Interviewer: The target is TusD, a subunit of the bacterial sulfurtransferase complex. Its sequence is MRLTILVQCPPQAYSDSLNALNFSAAALKRGHSIDKVFFYGDGVYTAGAQTAAAQDDKSVSELWQNFIEENSIDALVCISSATQRGIIDDERFSRTNTNNMTCLPCYRIAGLGELIDAYQQGHRLIQFH
The binder is a 63-residue miniprotein, and its starting sequence is MKYKEIDAKEAPEIPNYVIPVSPYPYTEEDIKEIYKIKKEAGIKKEIVVMFYKNGKPKYVILN

The predicted pose of the binder on its target:
């Protein structure tokens, strides 16, 4: 199967976010392809440069970053969700505005058009909330 | 493999785990494979997969 994984749950929802990551890893292990992982809603916090260490000993955001980089995953962050939450892709803006955080470089900010294109190509969409 | 099929109107409070915008409906073979992935991933929580049957959306809950 060609899969697109939708992640709505924030990294603070450790169990739900880890389920999405483990599903994605198991899918690759079984010989499927992951075309995109799309983070939206509170899920966009996964792409932030900083994770609260006091909430989890091993940041789910670090696990996602490693998975994305190791497997060359096309990891997308919803532009409207990111904007609403102060997540930006320019570190200089993050340093000059204390209410913003930098999006990790392995992610790219994109609109819903990318998701629409994926399902029109016959990808199977699996959502985790 | 065990799964439960429900109509969309029977589960109005089920979170939208699958966005049903694909023109390509899930097959029974796809659902069986998704279940195997879920089990290999160690996921104990139910996951919801939507597919079309007779032109209508159906939800499949995988335990």
Designer: Everything we say about structure or binding is a computational prediction; no experimental measurement was used.

Interviewer: The starting design is the first running best. What's the verdict on V21Q, Y24Q and I43S together?
Designer: Unfavourable, with weaker predicted binding, so the starting design stays. In a loop after helix 2, I43 packs against the target's N19, F23 and F128; S43 keeps only a hydrogen bond to N19. On strand 2, V21 loses a light touch on the target's Y119 and L125, and in the next loop Q24 keeps G122 but drops Q121. The likeliest reason is that small, polar serine can't replace isoleucine's greasy contact with two phenylalanines, though the three mutations aren't separated.

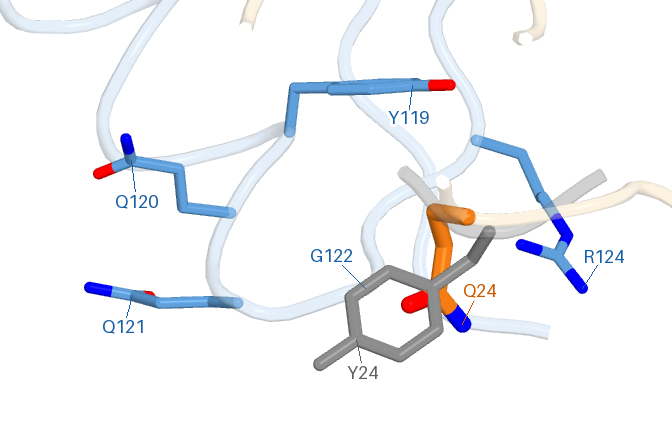
Close-up of Y24Q with target residues Y119, Q120, Q121, G122 and R124; the old side chain is gray, the new one orange and the target blue. Only one of the repeated predictions is pictured each time, with dashes for its possible hydrogen bonds; some don't hold up in repeat predictions, and the text doesn't count them.

Interviewer: Tell me whether Y17K plus I37V affects how the binder binds the target.
Designer: It doesn't appear to: predicted binding is about the same, and the running best stays. Residue 17, in a loop, has no steady target contact as tyrosine or lysine. On helix 2, I37 packs on the target's F23, A26, A27, R30 and H32, and V37 loses only H32. Valine is smaller but still greasy, which may be why the change is tolerated.

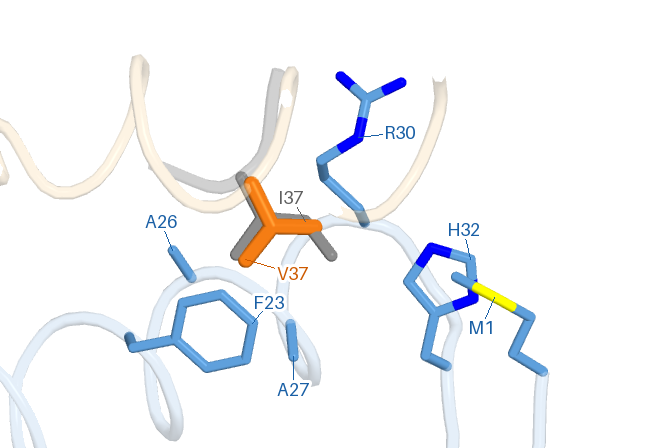
Close-up of I37V with target residues M1, F23, A26, A27, R30 and H32.

Interviewer: Good or bad for binding: N16Q with I43N?
Designer: Bad, by a wide margin in the predictions. The running best is still the starting design. N16 has no steady contact to lose, whereas I43 has its greasy patch of F23 and F128 beside N19. The mutant's predicted pose is too uncertain to read new contacts from, so the contacts can't explain the drop. Polar asparagine in a greasy spot is a plausible contributor, no more.

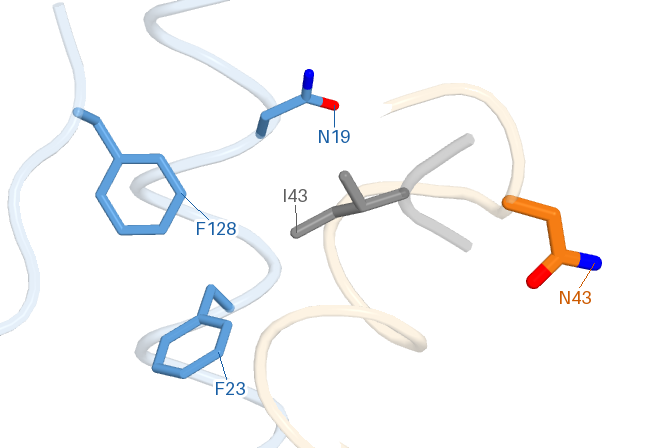
Close-up of I43N, with the mutant laid onto the earlier design's pose, and target residues N19, F23 and F128.

Interviewer: True or false: Y17L and V21F strengthen binding to the target.
Designer: False; predicted binding is essentially unchanged, and neither mutation is kept. L17 gains just a graze against the target's Q127, while F21 loses V21's light touch on Y119 and L125. Little contact is at stake at either position, which fits a flat result.

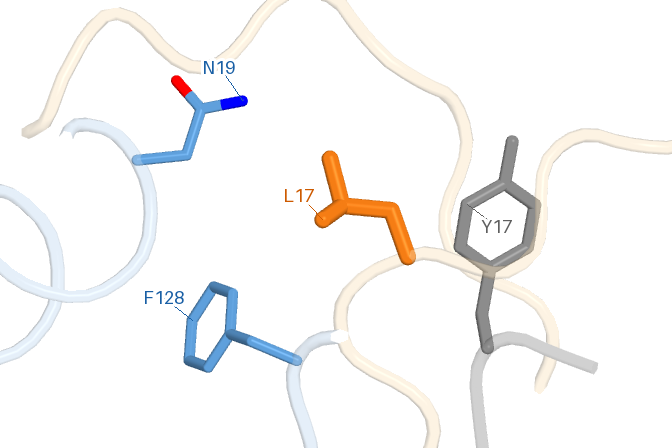
Close-up of Y17L, with the old binder laid onto the new pose, and target residues N19 and F128.

Interviewer: Tell me what P20F, V21L and I37L do to affinity for the target.
Designer: Together they raise it, according to the predictions, and all three carry forward into a new running best. The binder shifts in its pose. On strand 2, P20 touches nothing steadily, but F20 packs on the target's F23 and I126. L21 packs on L125 and pairs with it backbone to backbone, and nearby V18 now reaches I126 and F128. L37 keeps all five of I37's contacts, while I34 gives up F23 and I126. More greasy surface along strand 2 is a reasonable explanation, but credit can't be divided among the three.

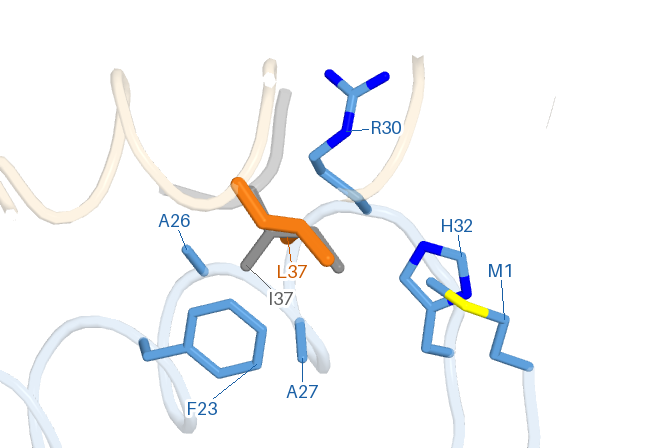
Close-up of I37L with target residues M1, F23, A26, A27, R30 and H32.

Interviewer: What's the verdict on F20P, L21V and Y24F, which restore the original residues at 20 and 21?
Designer: Unfavourable, with weaker predicted binding; the running best keeps F20, L21 and Y24. The pose shifts again. P20 trades F23 and I126 for contact with the target's Y119, V21 only brushes Y119, and V18 loses I126 and F128. F24 loses the tyrosine side chain's polar group, though its backbone still hydrogen-bonds to R124. Some new hydrogen bonds form nearby, but they apparently don't make up for the lost greasy packing.

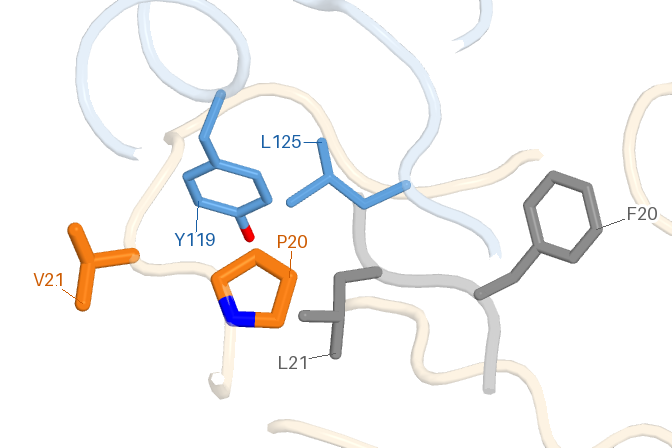
Close-up of F20P and L21V, with the old binder laid onto the new pose, and target residues Y119 and L125.

Interviewer: Tell me whether E33A, K36F and I43T affect how the binder binds the target.
Designer: They seem to: predicted binding weakens greatly, and none is kept. On helix 2, E33 forms a salt bridge with the target's R30 and a hydrogen bond to H32; A33 merely grazes M1 and H32. K36 packs on R30 despite the like charge, but F36 finds no steady contact. T43 holds N19 and loses F23 and F128. Losing an acid opposite R30 probably hurts, alongside the lost greasy contact at 43.

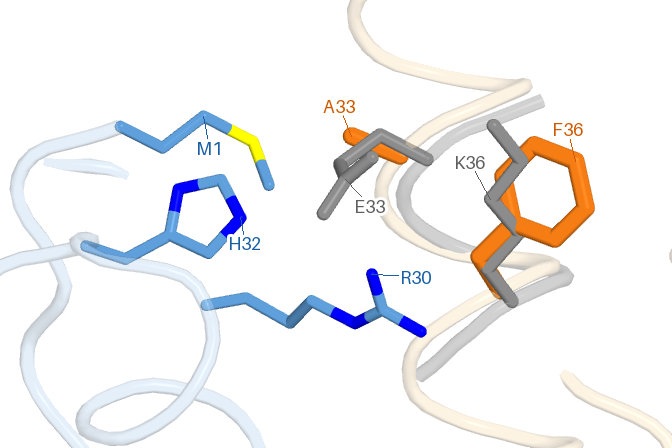
Close-up of E33A and K36F with target residues M1, R30 and H32.

Interviewer: Good or bad for binding: Y26K, E40V and I43Q?
Designer: Bad, and again the predicted loss is large, so the running best stands. In the loop after strand 2, Y26 packs on the target's R124, while K26 has no steady contact. On helix 2, E40 packs on R30, and V40 only skims R30 and A26. Q43 keeps N19 but not F23 or F128. One likely problem is charge: K26 puts a positive group near positive R124, and V40 removes a negative one near R30.

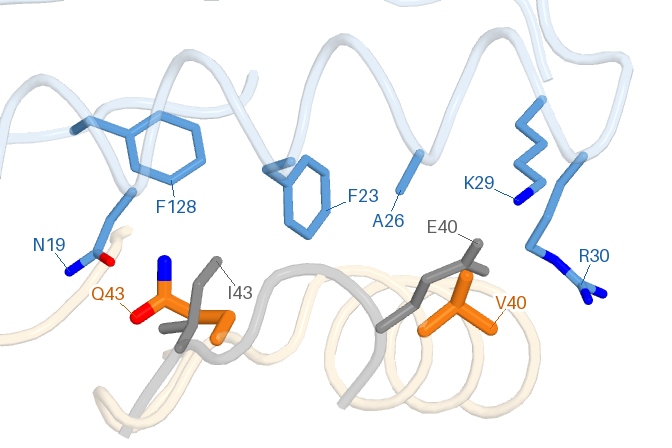
Close-up of I43Q and E40V with target residues N19, F23, A26, K29, R30 and F128.

Interviewer: True or false: P12S and Y26V strengthen binding to the target.
Designer: True, predicted binding improves, and both mutations join the running best. The contacts don't give an obvious reason. Residue 12, on helix 1, touches nothing steadily before or after, and V26 only brushes R124 where Y26 packed on it. Elsewhere, L21 gains packing on the target's Y119 and P25's backbone gains a hydrogen bond to R124, while S22's backbone loses one to Y119.

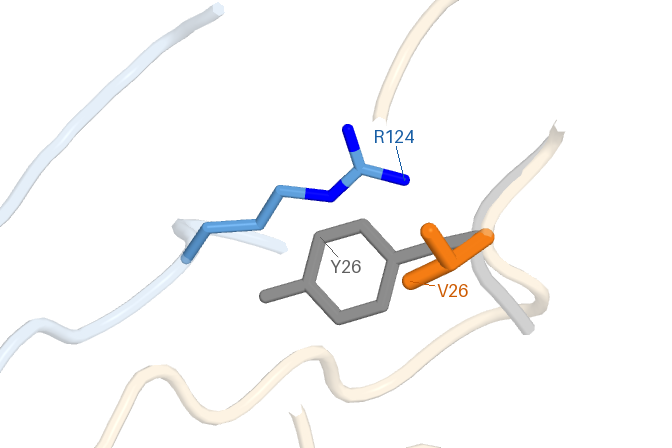
Close-up of Y26V with target residue R124.

Interviewer: Tell me what Y17N, Y24T and Y52K do to affinity for the target.
Designer: They raise it in the predictions, and all three carry forward. Yet the visible contacts shrink. N17 loses a backbone hydrogen bond to the target's H129 and just grazes Q127 and H129. T24 barely meets R124, where Y24 packed on it and hydrogen-bonded to it, and also leaves G122. Residue 52, on strand 3, has no steady contact either way. The gain therefore isn't explained by the interface, and none of the three can be singled out.

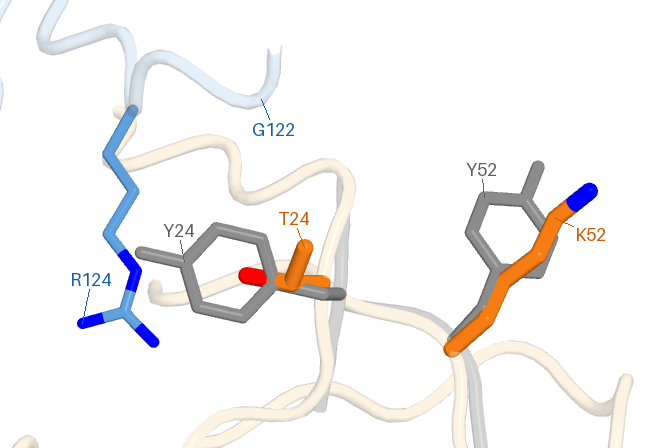
Close-up of Y24T and Y52K with target residues G122 and R124.

Interviewer: What's the verdict on L21Y, E46P and V48L?
Designer: Favourable: predicted binding improves, and the running best takes on all three. Y21 keeps L21's packing on the target's Y119 and L125 and its backbone pairing with L125, then adds packing and a hydrogen bond to Q127. Residues 46 and 48 lie away from steady target contact. Tyrosine offers both an aromatic ring and a polar group, which suits this mixed patch, though the other two mutations may contribute.

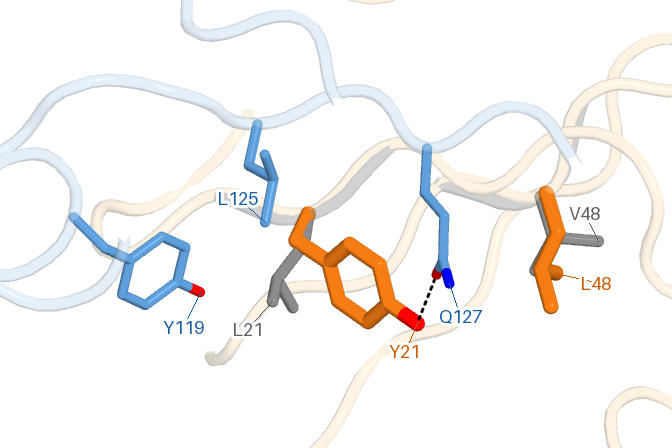
Close-up of L21Y and V48L with target residues Y119, L125 and Q127.

Interviewer: Tell me whether P25E, E40Y and I43Q affect how the binder binds the target.
Designer: They seem to: predicted binding weakens, and the running best is unchanged. E25 keeps P25's backbone hydrogen bond to the target's R124. Y40 still packs on R30 and hydrogen-bonds to it, but E40's salt bridge is gone. Q43 hydrogen-bonds to N19 and loses F23 and F128. Y21 also stops packing on Y119. The lost charge pairing and lost greasy contact both fit the result.

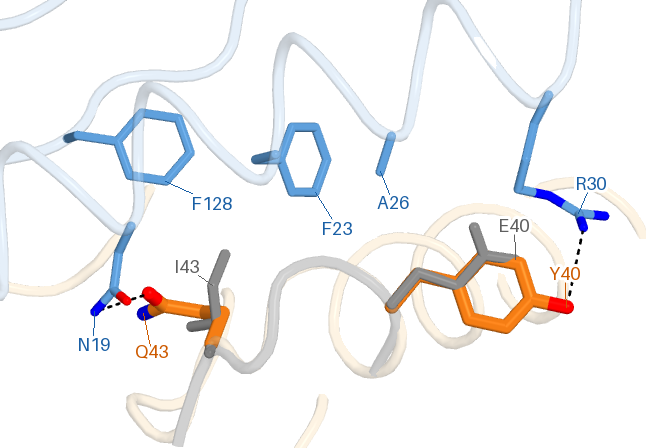
Close-up of I43Q and E40Y with target residues N19, F23, A26, R30 and F128.

Interviewer: Good or bad for binding: P23F, E33N and A41N?
Designer: Bad, with a large predicted loss, so P23, E33 and A41 remain. In the loop after strand 2, P23 packs on the target's Y119, G122, H123 and R124; F23 of the binder keeps only Y119. N33 loses the salt bridge with R30 and the hydrogen bond to H32. N41, on helix 2, holds the target's N22 but drops its F23. Neutral asparagine can't replace glutamate's charge, a likely part of the loss.

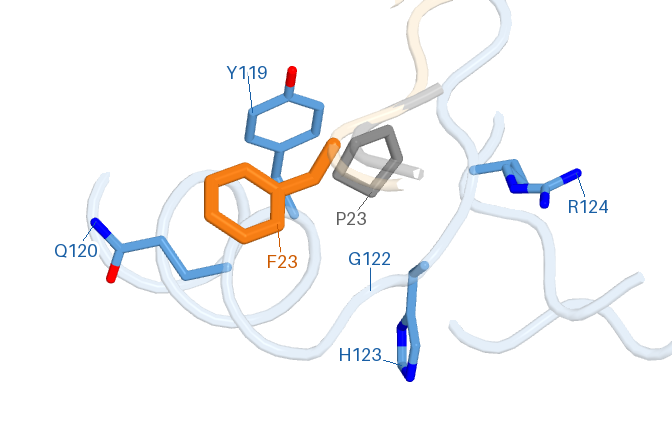
Close-up of P23F with target residues Y119, Q120, G122, H123 and R124.

Interviewer: True or false: D30N, L37A and A41V strengthen binding to the target.
Designer: False; predicted binding gets much weaker, and the running best holds. A37 packs only on the target's F23, where L37 also covers A26, A27, R30 and H32. N30, on helix 2, swaps D30's salt bridge with R124 for a hydrogen bond. V41 actually adds N19 to A41's contacts with N22 and F23. Alanine is probably too small to fill leucine's place, but the mutant doesn't isolate that.

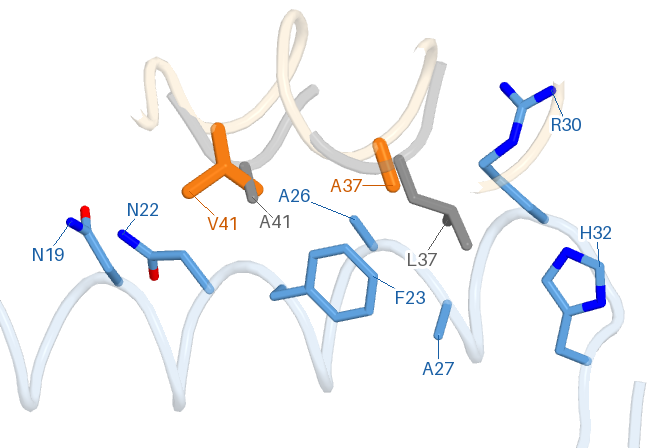
Close-up of L37A and A41V with target residues N19, N22, F23, A26, A27, R30 and H32.

Interviewer: Tell me what Y21V, P23L and K36E do to affinity for the target.
Designer: They lower it in the predictions, so none is adopted. V21 keeps Y119 and the backbone pairing with L125, but loses side-chain packing on L125 and both contacts with Q127. L23 keeps only Y119 of P23's four partners. E36 still packs on R30 and removes the like charge, but that doesn't rescue the set. Valine's smaller, nonpolar side chain likely explains the losses at 21.

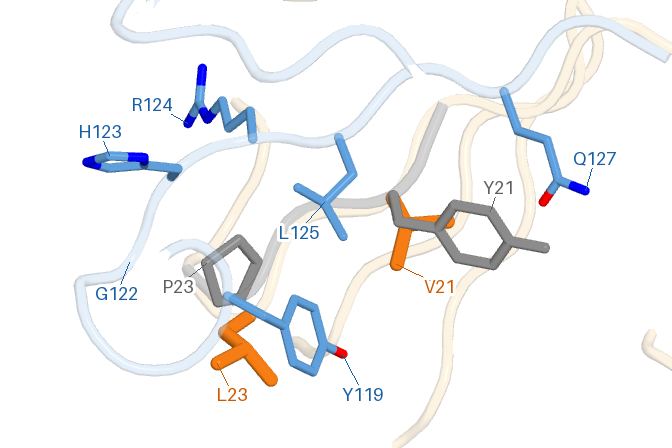
Close-up of Y21V and P23L with target residues Y119, G122, H123, R124, L125 and Q127.

Interviewer: What's the verdict on V18K, Y21V and P23L?
Designer: Unfavourable, with much weaker predicted binding; the running best stays. The pose shifts, and strand 2 pairs differently: V21 now meets Q127 backbone to backbone, and L23 meets L125. V18 packs on the target's I126 and F128, but K18 has no steady contact. A charged lysine is a poor match for that greasy pair, a probable contributor to the loss.

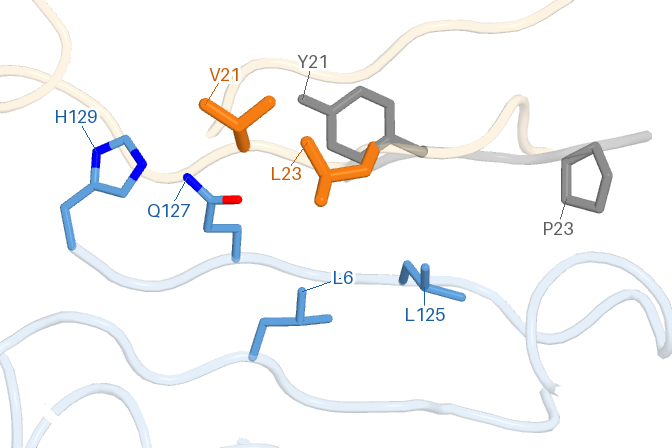
Close-up of Y21V and P23L, with the old binder laid onto the new pose, and target residues L6, L125, Q127 and H129.

Interviewer: Tell me whether P25D with E40Y affects how the binder binds the target.
Designer: It seems to: predicted binding weakens, and neither mutation is kept. D25 retains the backbone hydrogen bond to the target's R124. Y40 packs on R30 and hydrogen-bonds to it, but can't supply E40's salt bridge, and Y21 again loses Y119. Losing the negative charge at 40 is the likelier culprit, although D25 isn't ruled out.

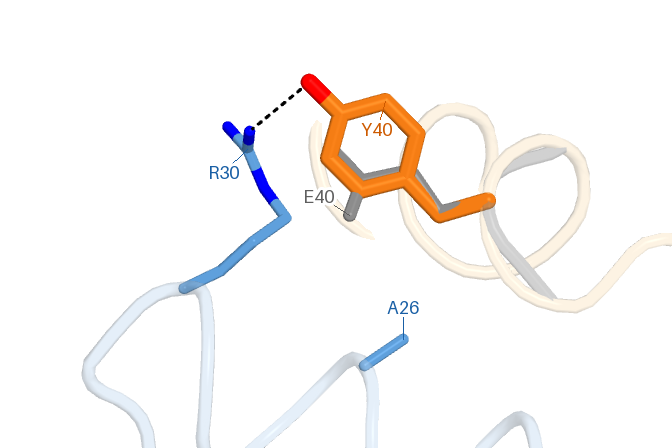
Close-up of E40Y with target residues A26 and R30.

Interviewer: Good or bad for binding: V18I, Y21V and S22F?
Designer: Bad: binding is predicted to weaken, and the running best is retained. I18 keeps the target's I126 and F128. V21 keeps its backbone pairing with L125 but loses its side-chain contacts. F22 packs on M1 and R124, giving up S22's hydrogen bonds to Y119 and R124, and D30's salt bridge with R124 disappears too. Added greasy contact apparently doesn't offset the lost polar ones.

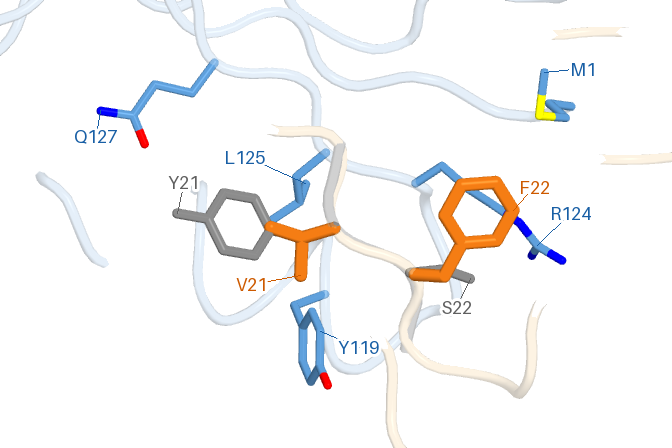
Close-up of Y21V and S22F with target residues M1, Y119, R124, L125 and Q127.

Interviewer: Which design stands at the end?
Designer: The one that took on L21Y, E46P and V48L, on top of the earlier accepted mutations. It is predicted to bind far better than the starting design, and its sequence is MKYKEIDAKEASEIPNNVIFYSPTPVTEEDIKEIYKLKKEAGIKKPILVMFKKNGKPKYVILN

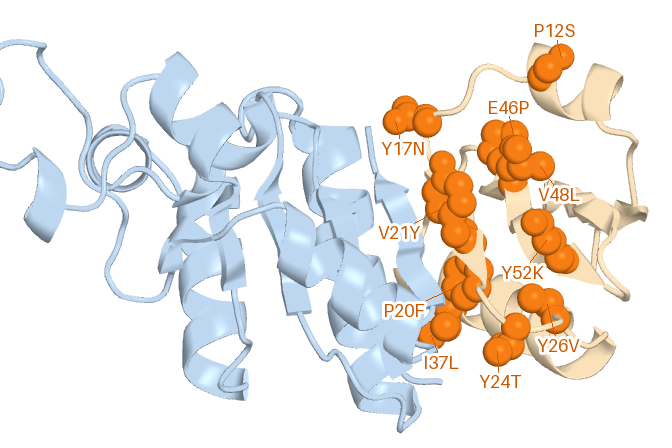
The whole final complex, with the target pale blue, the binder pale orange and the side chains that differ from the start shown as orange spheres.

Interviewer: So what does this target want from a binder?
Designer: The predictions favor a greasy, well-paired strand 2 beside a helix 2 that carries acids. At 18, a branched greasy residue suits I126 and F128; valine and isoleucine both keep those contacts, while lysine loses them. Phenylalanine at 20 and tyrosine at 21 look best among the residues tried, and S22 and P23 are worth keeping, though every test there was mixed with other mutations.

On helix 2, position 37 needs greasy bulk: leucine, isoleucine and valine all cover most of the patch, and alanine doesn't. Keep glutamate at 33 and 40 to face R30, and aspartate at 30 to face R124. Position 43 wants isoleucine: serine, asparagine, threonine and glutamine all appear in weaker mutants, always in company.

Avoid polar side chains against F23 and F128, and avoid adding positive charge near R124. Positions 17, 24 and 26 seem more forgiving, since accepted mutations there reduce contact. That's also a caution: more contacts don't always mean better predicted binding.